The binder covers a surface of helices, loops and a short stretch of strand on its target, a transglycosylase SLT domain-containing protein from Cytophagales. All structures and binding effects here come from computation, not measurement.

Target sequence: MLILLSYVKENQAAFGAKVSQVASSLGIDPNELMIVMYKESKLNHRVVNSQSGATGLIQFMPSTARSLGTTTAALAAMSNLQQLDYVERYLRTYKGRMKRLIDVYLAVFYPAAMGKASNYVIAKSGSTVYNQNAGLDINRNGAITISDIESWLLSQLPKEAQNYESKKKAIG

Starting nanobody: QVQLQESGGGLVQAGGSLRLSCAASGNTRGIVGMGWYRQAPGKEREFVAGILFEGINYADSVKGRFTISRDNAKNTVYLQMNSLKPEDTAVYYCAARNLLTNTYYWGQGTQVTVSS

Predicted structure:
Amino acid sequence: MLILLSYVKENQAAFGAKVSQVASSLGIDPNELMIVMYKESKLNHRVVNSQSGATGLIQFMPSTARSLGTTTAALAAMSNLQQLDYVERYLRTYKGRMKRLIDVYLAVFYPAAMGKASNYVIAKSGSTVYNQNAGLDINRNGAITISDIESWLLSQLPKEAQNYESKKKAIG
Amino acid sequence: QVQLQESGGGLVQAGGSLRLSCAASGNTRGIVGMGWYRQAPGKEREFVAGILFEGINYADSVKGRFTISRDNAKNTVYLQMNSLKPEDTAVYYCAARNLLTNTYYWGQGTQVTVSS
Repeated sequence: MLILLSYVKENQAAFGAKVSQVASSLGIDPNELMIVMYKESKLNHRVVNSQSGATGLIQFMPSTARSLGTTTAALAAMSNLQQLDYVERYLRTYKGRMKRLIDVYLAVFYPAAMGKASNYVIAKSGSTVYNQNAGLDINRNGAITISDIESWLLSQLPKEAQNYESKKKAIG
Repeated sequence: QVQLQESGGGLVQAGGSLRLSCAASGNTRGIVGMGWYRQAPGKEREFVAGILFEGINYADSVKGRFTISRDNAKNTVYLQMNSLKPEDTAVYYCAARNLLTNTYYWGQGTQVTVSS
């Protein structure tokens, strides 16, 4: 059952079907693809960040759009169904490397951290990034890890998505 | 919110070097990354180099020639540009990424012109 469909305001049934197809071709969980697109755009393919030019379902940057053979202007004119073709093209680079929710998110947000273990330290106490983001260090051990980023990601999501990931963890 | 101020641009001969600076001021809470983008006339803004958390990335076109670094005490990032080529000519923009708001902040840009 595909979660978060209620946030899709156009082509909902067709969009859900296409998300499942794209996720299958990439070997990823379709619900986790929905989660990442929710985090980036709240599943609103028409979102444009006026300062950065980031556009659509996964907030394509202009340089990313060019590398995919399109432009942010063209993406802004596309349906959410058409944009999923470009979501697939982008994520294809990372096929086989996306096993967890955090992997799909990092492919969009911070590809350099892909493949790191949950306890991998991304910022230590004393660094500027740690000091600017100290609230992410929930256990206050002086380190922000990949698991801290994933916990933060989940905290930003609707209850439906949090419940899905919690249930998935309990089964595994 | 946060303000980004670039400096260090200018005119330089091919093969030469420049060092760009970007100072962040104001409310920097939530900033997880800073970096550099560039935009040549008639082209889209493109990624050059960035620090996201503690990870550093470069565009393929600048690897081995450009080095990004950070001064934690001054909330400043630097771009050391060596072996400059005419195709490096562009307006260079500093960018900062805020995790909490999922937004980018941009500086005003600094012109780099590399003469042949």

Numbering runs sequentially along each chain and follows no antibody scheme. Every swap is made in the binder, on the baseline, meaning the best design so far.

Problem: Y104 in CDR3 rests against target S52 and M61. With Y104→S, is the binder predicted to hold on any differently?

Solution: Not really, and the baseline stays. Serine makes no lasting contact, but binder R45 and N102 gain hydrogen bonds to the target backbone at Q51 and K39, which may offset the lost packing.

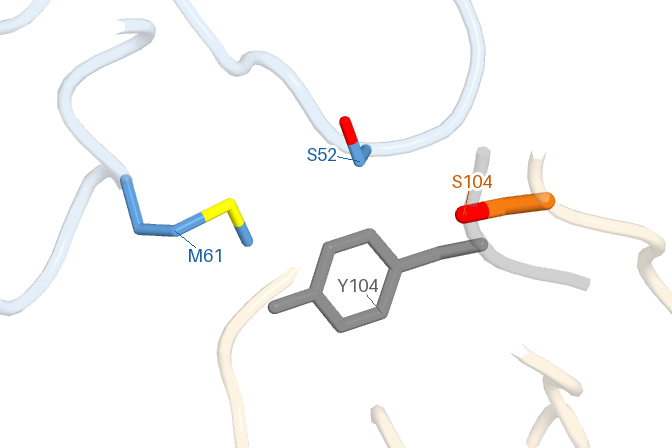
Y104→S beside target S52 and M61, with the old side chain gray, the new one orange and target residues blue. The close-ups each come from a single predicted structure, whose polar contacts are dashed; a bond that most other predictions lack is treated as absent in the text.

Problem: In CDR2, F53 packs against target F109, Y110, I122 and V129, and the G55 backbone hydrogen-bonds to target Y110. How does F53→Y with G55→D stack up against the baseline?

Solution: Behind it in predicted binding, with no reliable placement on the target. A hydroxyl may be hard to bury among the greasy neighbours of position 53, but this pair alone cannot show which swap is responsible.

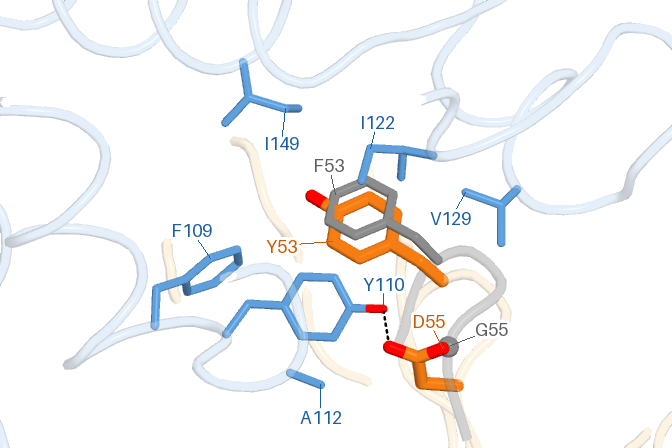
F53→Y and G55→D with target F109, Y110, I122 and V129.

Problem: What does G55→D alone, at that backbone contact with target Y110, do to recognition?

Solution: Predicted recognition improves, and this becomes the baseline. Aspartate both hydrogen-bonds to Y110 and packs against it, plausibly adding grip that glycine cannot, although binder L52 leaves target F109. This points to F53→Y as the trouble in the previous pair.

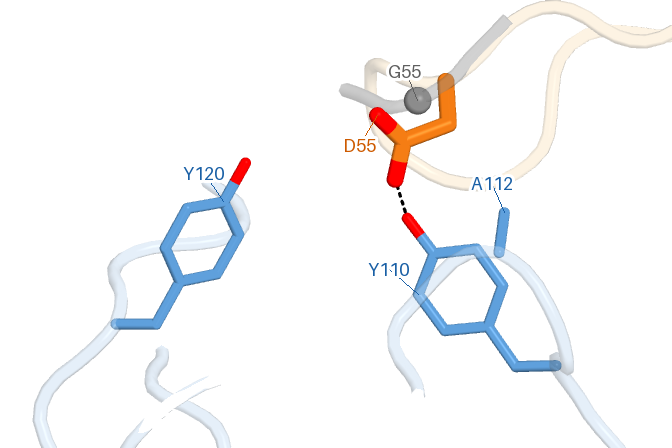
G55→D near target Y110, A112 and Y120.

Problem: L52 in CDR2 meets target Y110 through packing and a backbone hydrogen bond, while L99 in CDR3 lies on target F109 and W152. Is L52→F with L99→M an upgrade?

Solution: Yes, a predicted upgrade, and both swaps carry forward. F52 covers target F109, Y110 and A113, and M99 adds target L136 and I149 to its contacts. Binder F53 shifts off F109 and Y110 toward I149. A broad ring and a long, flexible chain probably fill this hydrophobic surface more fully, though their shares cannot be separated.

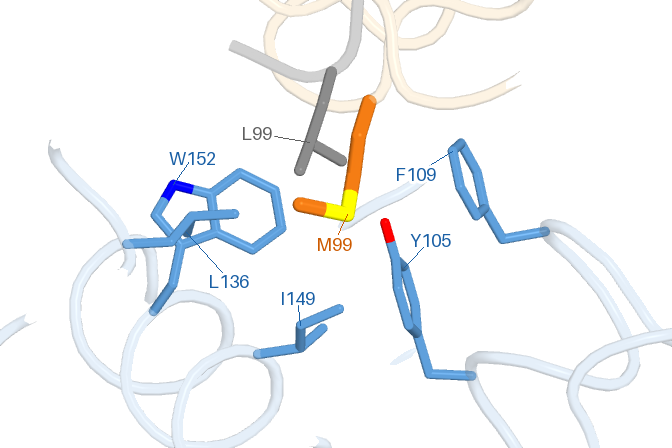
L99→M among target Y105, F109, L136, I149 and W152.

Problem: R29 in CDR1 grazes target Q132, and F52 sits on target F109, Y110 and A113. Do R29→Y and F52→L change the binder's hold?

Solution: Yes, it is predicted to lose hold. Y29 only brushes target Q132 and N133, and binder T28 and G30 lose their bonds to Q132. L52 returns to touching just Y110. Reduced hydrophobic coverage is a likely cause, but the CDR1 changes may contribute.

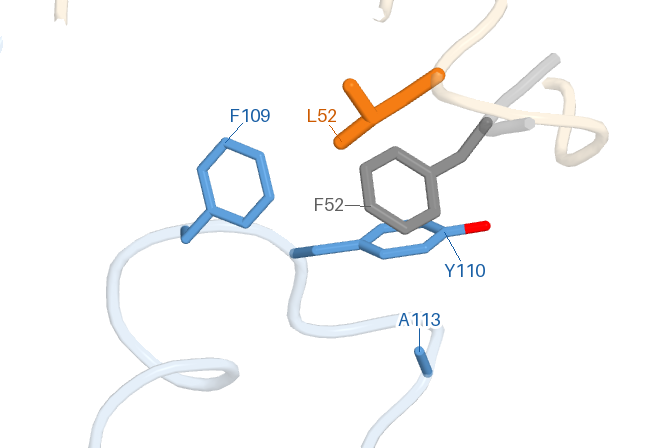
F52→L against target F109, Y110 and A113.

Problem: V32 in CDR1 touches target F109. E54 in CDR2 packs on target I122 and A123 and hydrogen-bonds to S127 and the backbone of I122 and K124. How does V32→L with E54→N compare with the baseline?

Solution: It falls behind in modelled binding. L32 moves to target N133 and I149, while binder F53 loses V129 and I149. N54 bonds only to the I122 backbone. Asparagine may be too short to span the network, and leucine may crowd F53.

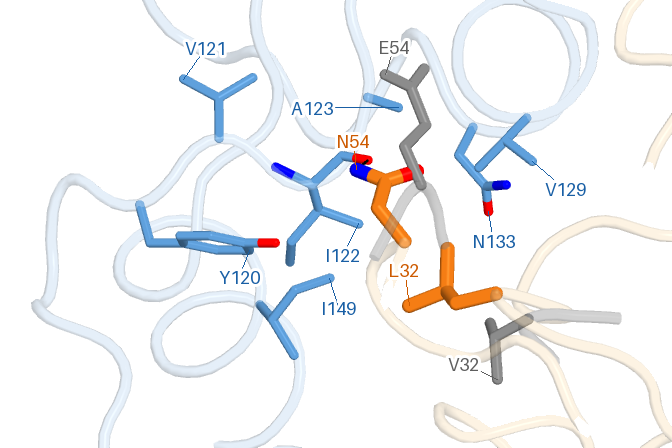
E54→N and V32→L near target I122, A123, N133 and I149.

Problem: G33 in CDR1 has no lasting target contact, and T103 in CDR3 skims target N49. How do G33→A and T103→D affect recognition?

Solution: Predicted recognition improves, making this the baseline. The A33 methyl packs on target Y110, D103 hydrogen-bonds to N49, and the binder's M99 backbone gains a bond to target K39. Each swap appears to fill a small gap with suitable chemistry, and either could account for the gain.

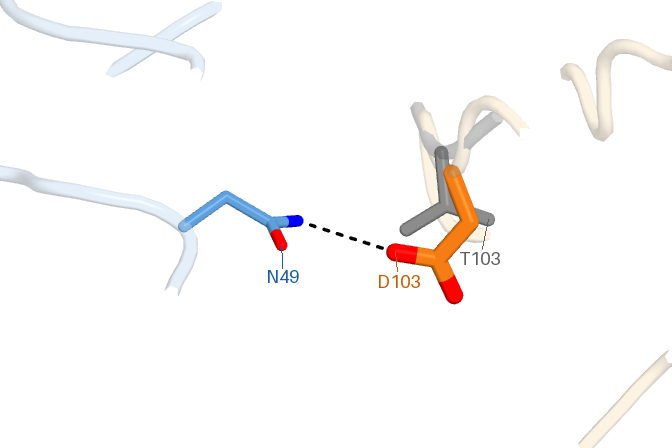
T103→D beside target N49.

Problem: F52 now contacts target L106, F109, Y110, A113, I122 and I149. M99 packs on target Y105, F109, L136, I149 and W152, with its backbone bonded to K39. Is F52→I with M99→L an upgrade?

Solution: No, a large predicted downgrade. I52 reaches only F109 and Y110, and L99 only F109 and W152. Binder F53 also loses several partners. Both replacements are hydrophobic, so shape and reach probably matter as well as greasiness.

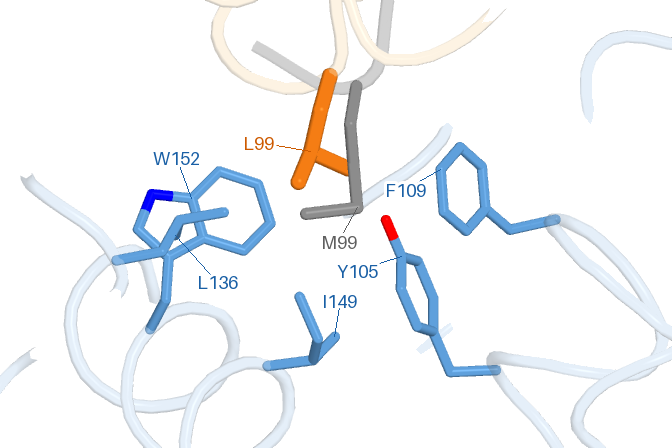
M99→L among target Y105, F109, L136, I149 and W152.

Problem: G50 in CDR2 lies just within reach of target Y110. With G50→I, does the binder hold on any differently?

Solution: Yes, its predicted hold weakens. Isoleucine packs on Y110 and binder N57 gains a hydrogen bond there, while M99 loses its bond to target K39. The contacts do not clearly explain the decline, though a branched side chain may strain a site suited to glycine.

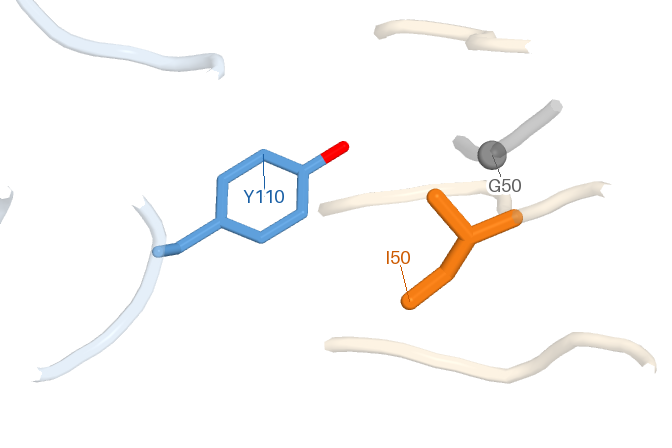
G50→I next to target Y110.

Problem: V32 leans on target F109, and F52 spreads over the hydrophobic patch around it. How does V32→A with F52→N stack up?

Solution: Far behind the baseline in the prediction, and no trustworthy bound arrangement emerges. Shrinking one side chain and making the other polar probably removes much of the central packing.

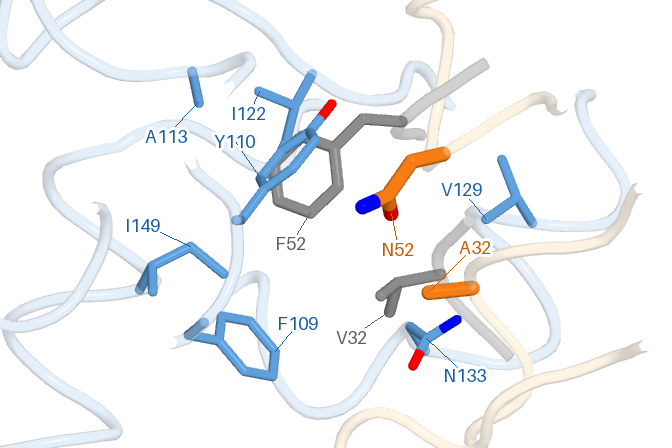
F52→N and V32→A with target F109, Y110, A113 and I149.

Problem: D55 now forms a salt bridge with target K116, hydrogen-bonds to Y120 and packs on Y120 and I122. N102 in CDR3 hydrogen-bonds to target E40. What do D55→E and N102→K do to recognition?

Solution: Predicted recognition suffers. E55 keeps the same partners, and K102 packs on E40 and bonds to the target backbone at K39 and E40, while binder M99 loses its bond to K39. No clear cause stands out, though longer side chains may cost more to hold in place.

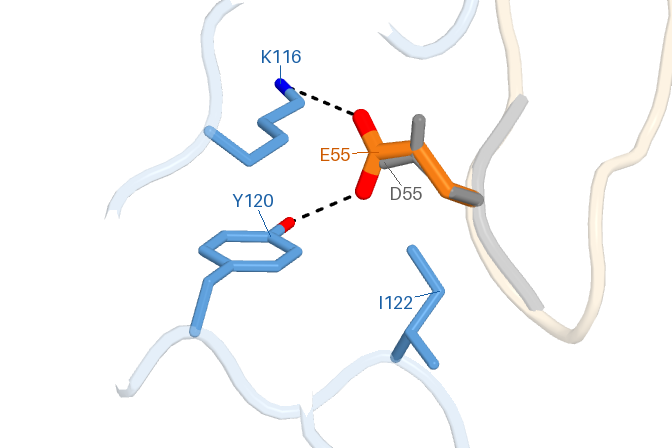
D55→E with target K116, Y120 and I122.

Problem: Is N102→D, replacing that hydrogen-bond partner of target E40, an upgrade?

Solution: No, more of a predicted sidegrade, so the baseline stays. D102 forms a salt bridge with target K39 but sits near the like-charged E40, and M99 again loses its K39 bond. The gains and costs seem to cancel.

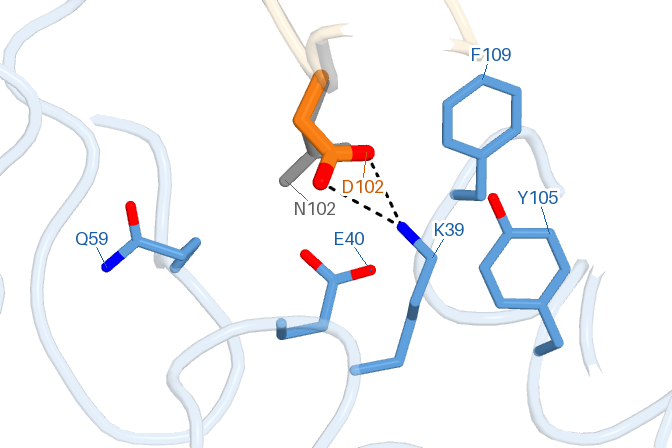
N102→D near target K39 and E40.

Problem: The backbone of I31 in CDR1 hydrogen-bonds to target N133, and L100 in CDR3 packs on target W152. Do I31→V and L100→D change the hold?

Solution: Yes, the binder is predicted to hold on better, and this is the new baseline. V31 has no steady partner, and D100 only grazes target K39 and W152. Binder T28, G30 and N75 lose their bonds to target Q132, while framework E44 and N72 gain packing on target S67 and T128. These contacts leave the improvement largely unexplained, though aspartate may suit the positive charge of K39.

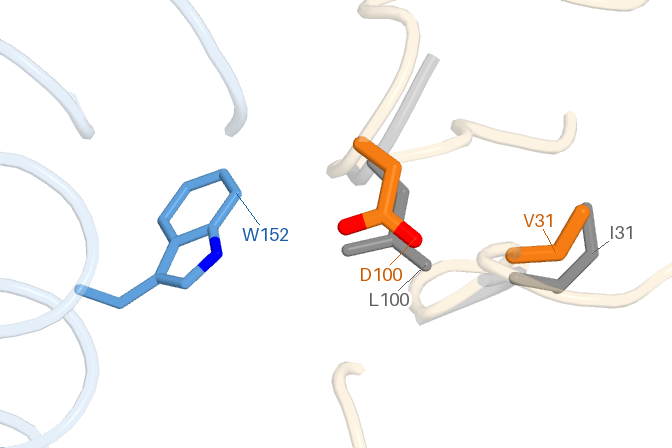
L100→D and I31→V, with target W152.

Problem: In this baseline, N102 only brushes target E40 and F109. How does N102→D compare here?

Solution: Roughly level in predicted binding, so it is not kept. Aspartate again pairs with target K39 while lying close to E40, and attraction and repulsion appear to balance.

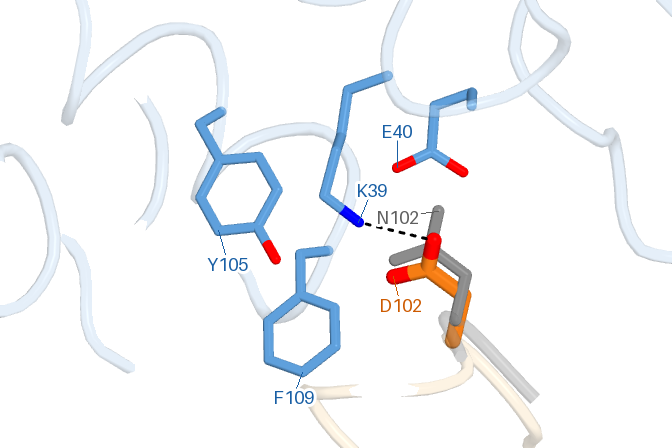
N102→D with target K39, E40 and F109.

Problem: A33 packs on target Y110, and D103 hydrogen-bonds to target N49. How do A33→Y and D103→E affect recognition?

Solution: Predicted recognition suffers. Both larger residues keep the same partners. CDR1 regains bonds to target Q132 and N133, but framework E44 and F47 lose their packing on target S67 and A112. The added bulk may tilt the binder into a poorer fit.

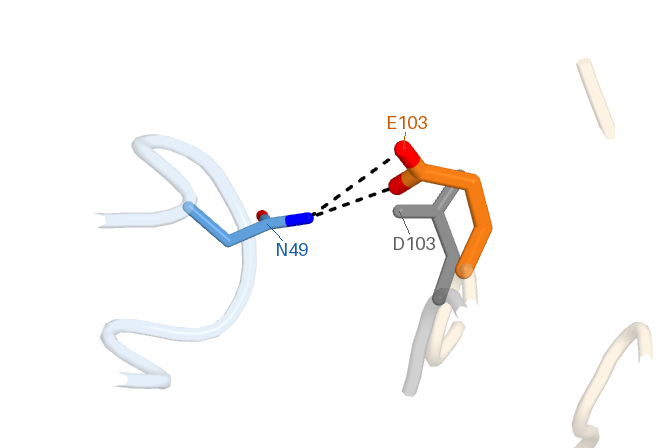
D103→E beside target N49.

Problem: E54 bonds to target I122, K124 and S127. R97 in CDR3 packs on target F109 and hydrogen-bonds to its backbone. Is E54→H with R97→Y an upgrade?

Solution: No, a steep predicted downgrade, with the binder docked differently. H54 lands on target L136 and W152, while Y97 packs on V129 and bonds to the I122 backbone. The original polar contacts probably help set the orientation, though neither swap is isolated.

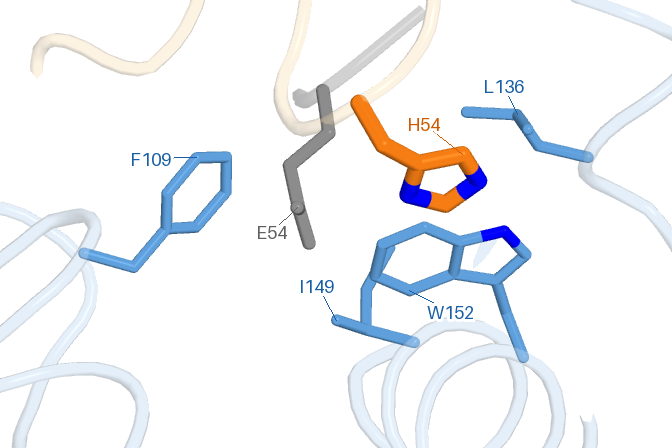
E54→H near target F109, L136, I149 and W152, with the old binder overlaid on the new pose.

Problem: F52 currently packs on target Y110 and A113, and D55 pairs with target K116 and Y120. With F52→M and D55→L, does the binder hold on any differently?

Solution: Yes, its predicted hold is much weaker. M52 touches target F109 and Y110. L55 packs on A113 and Y120 and bonds to Y110 through its backbone, but the salt bridge and the Y120 hydrogen bond vanish. Binder A33, E44 and F47 also lose packing. Removing both the ring and the charge probably loosens the seating of CDR2.

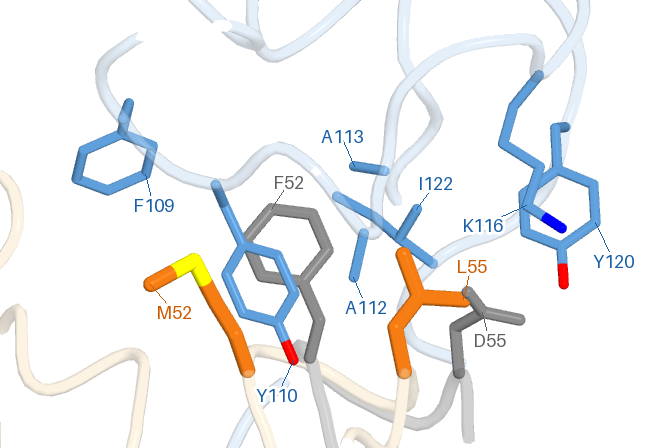
D55→L and F52→M with target F109, Y110, A113, K116 and Y120.

The best design carries I31→V, G33→A, L52→F, G55→D, L99→M, L100→D and T103→D. Its predicted binding is far better than the start's, and its interface is modelled with confidence.

Final nanobody: QVQLQESGGGLVQAGGSLRLSCAASGNTRGVVAMGWYRQAPGKEREFVAGIFFEDINYADSVKGRFTISRDNAKNTVYLQMNSLKPEDTAVYYCAARNMDTNDYYWGQGTQVTVSS

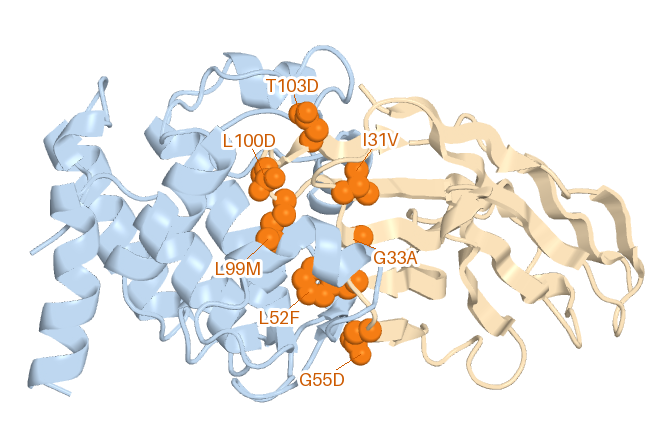
The final complex, with the target pale blue, the binder pale orange and side chains that differ from the start as orange spheres.

The predictions favor a well-filled hydrophobic centre with polar anchors around it. Binder F52, F53 and M99 cover the target surface formed by F109, Y110, A113, I122, V129, L136, I149 and W152, which appears to want unadorned aromatic rings and a long, flexible nonpolar chain. Small residues, V32 and A33, fit alongside, and position 50 does better as glycine than as isoleucine.

Around that centre, the models favor binder E54 along target I122 to S127, D55 facing target K116 and Y120, R97 at target F109, and D103 at target N49. Y104→S and N102→D make little predicted difference, and the bonds to target Q132 appear dispensable. The predictions argue against replacing F52, adding a hydroxyl at 53, enlarging the snug positions or giving up the polar anchors, although most of this evidence comes from paired swaps.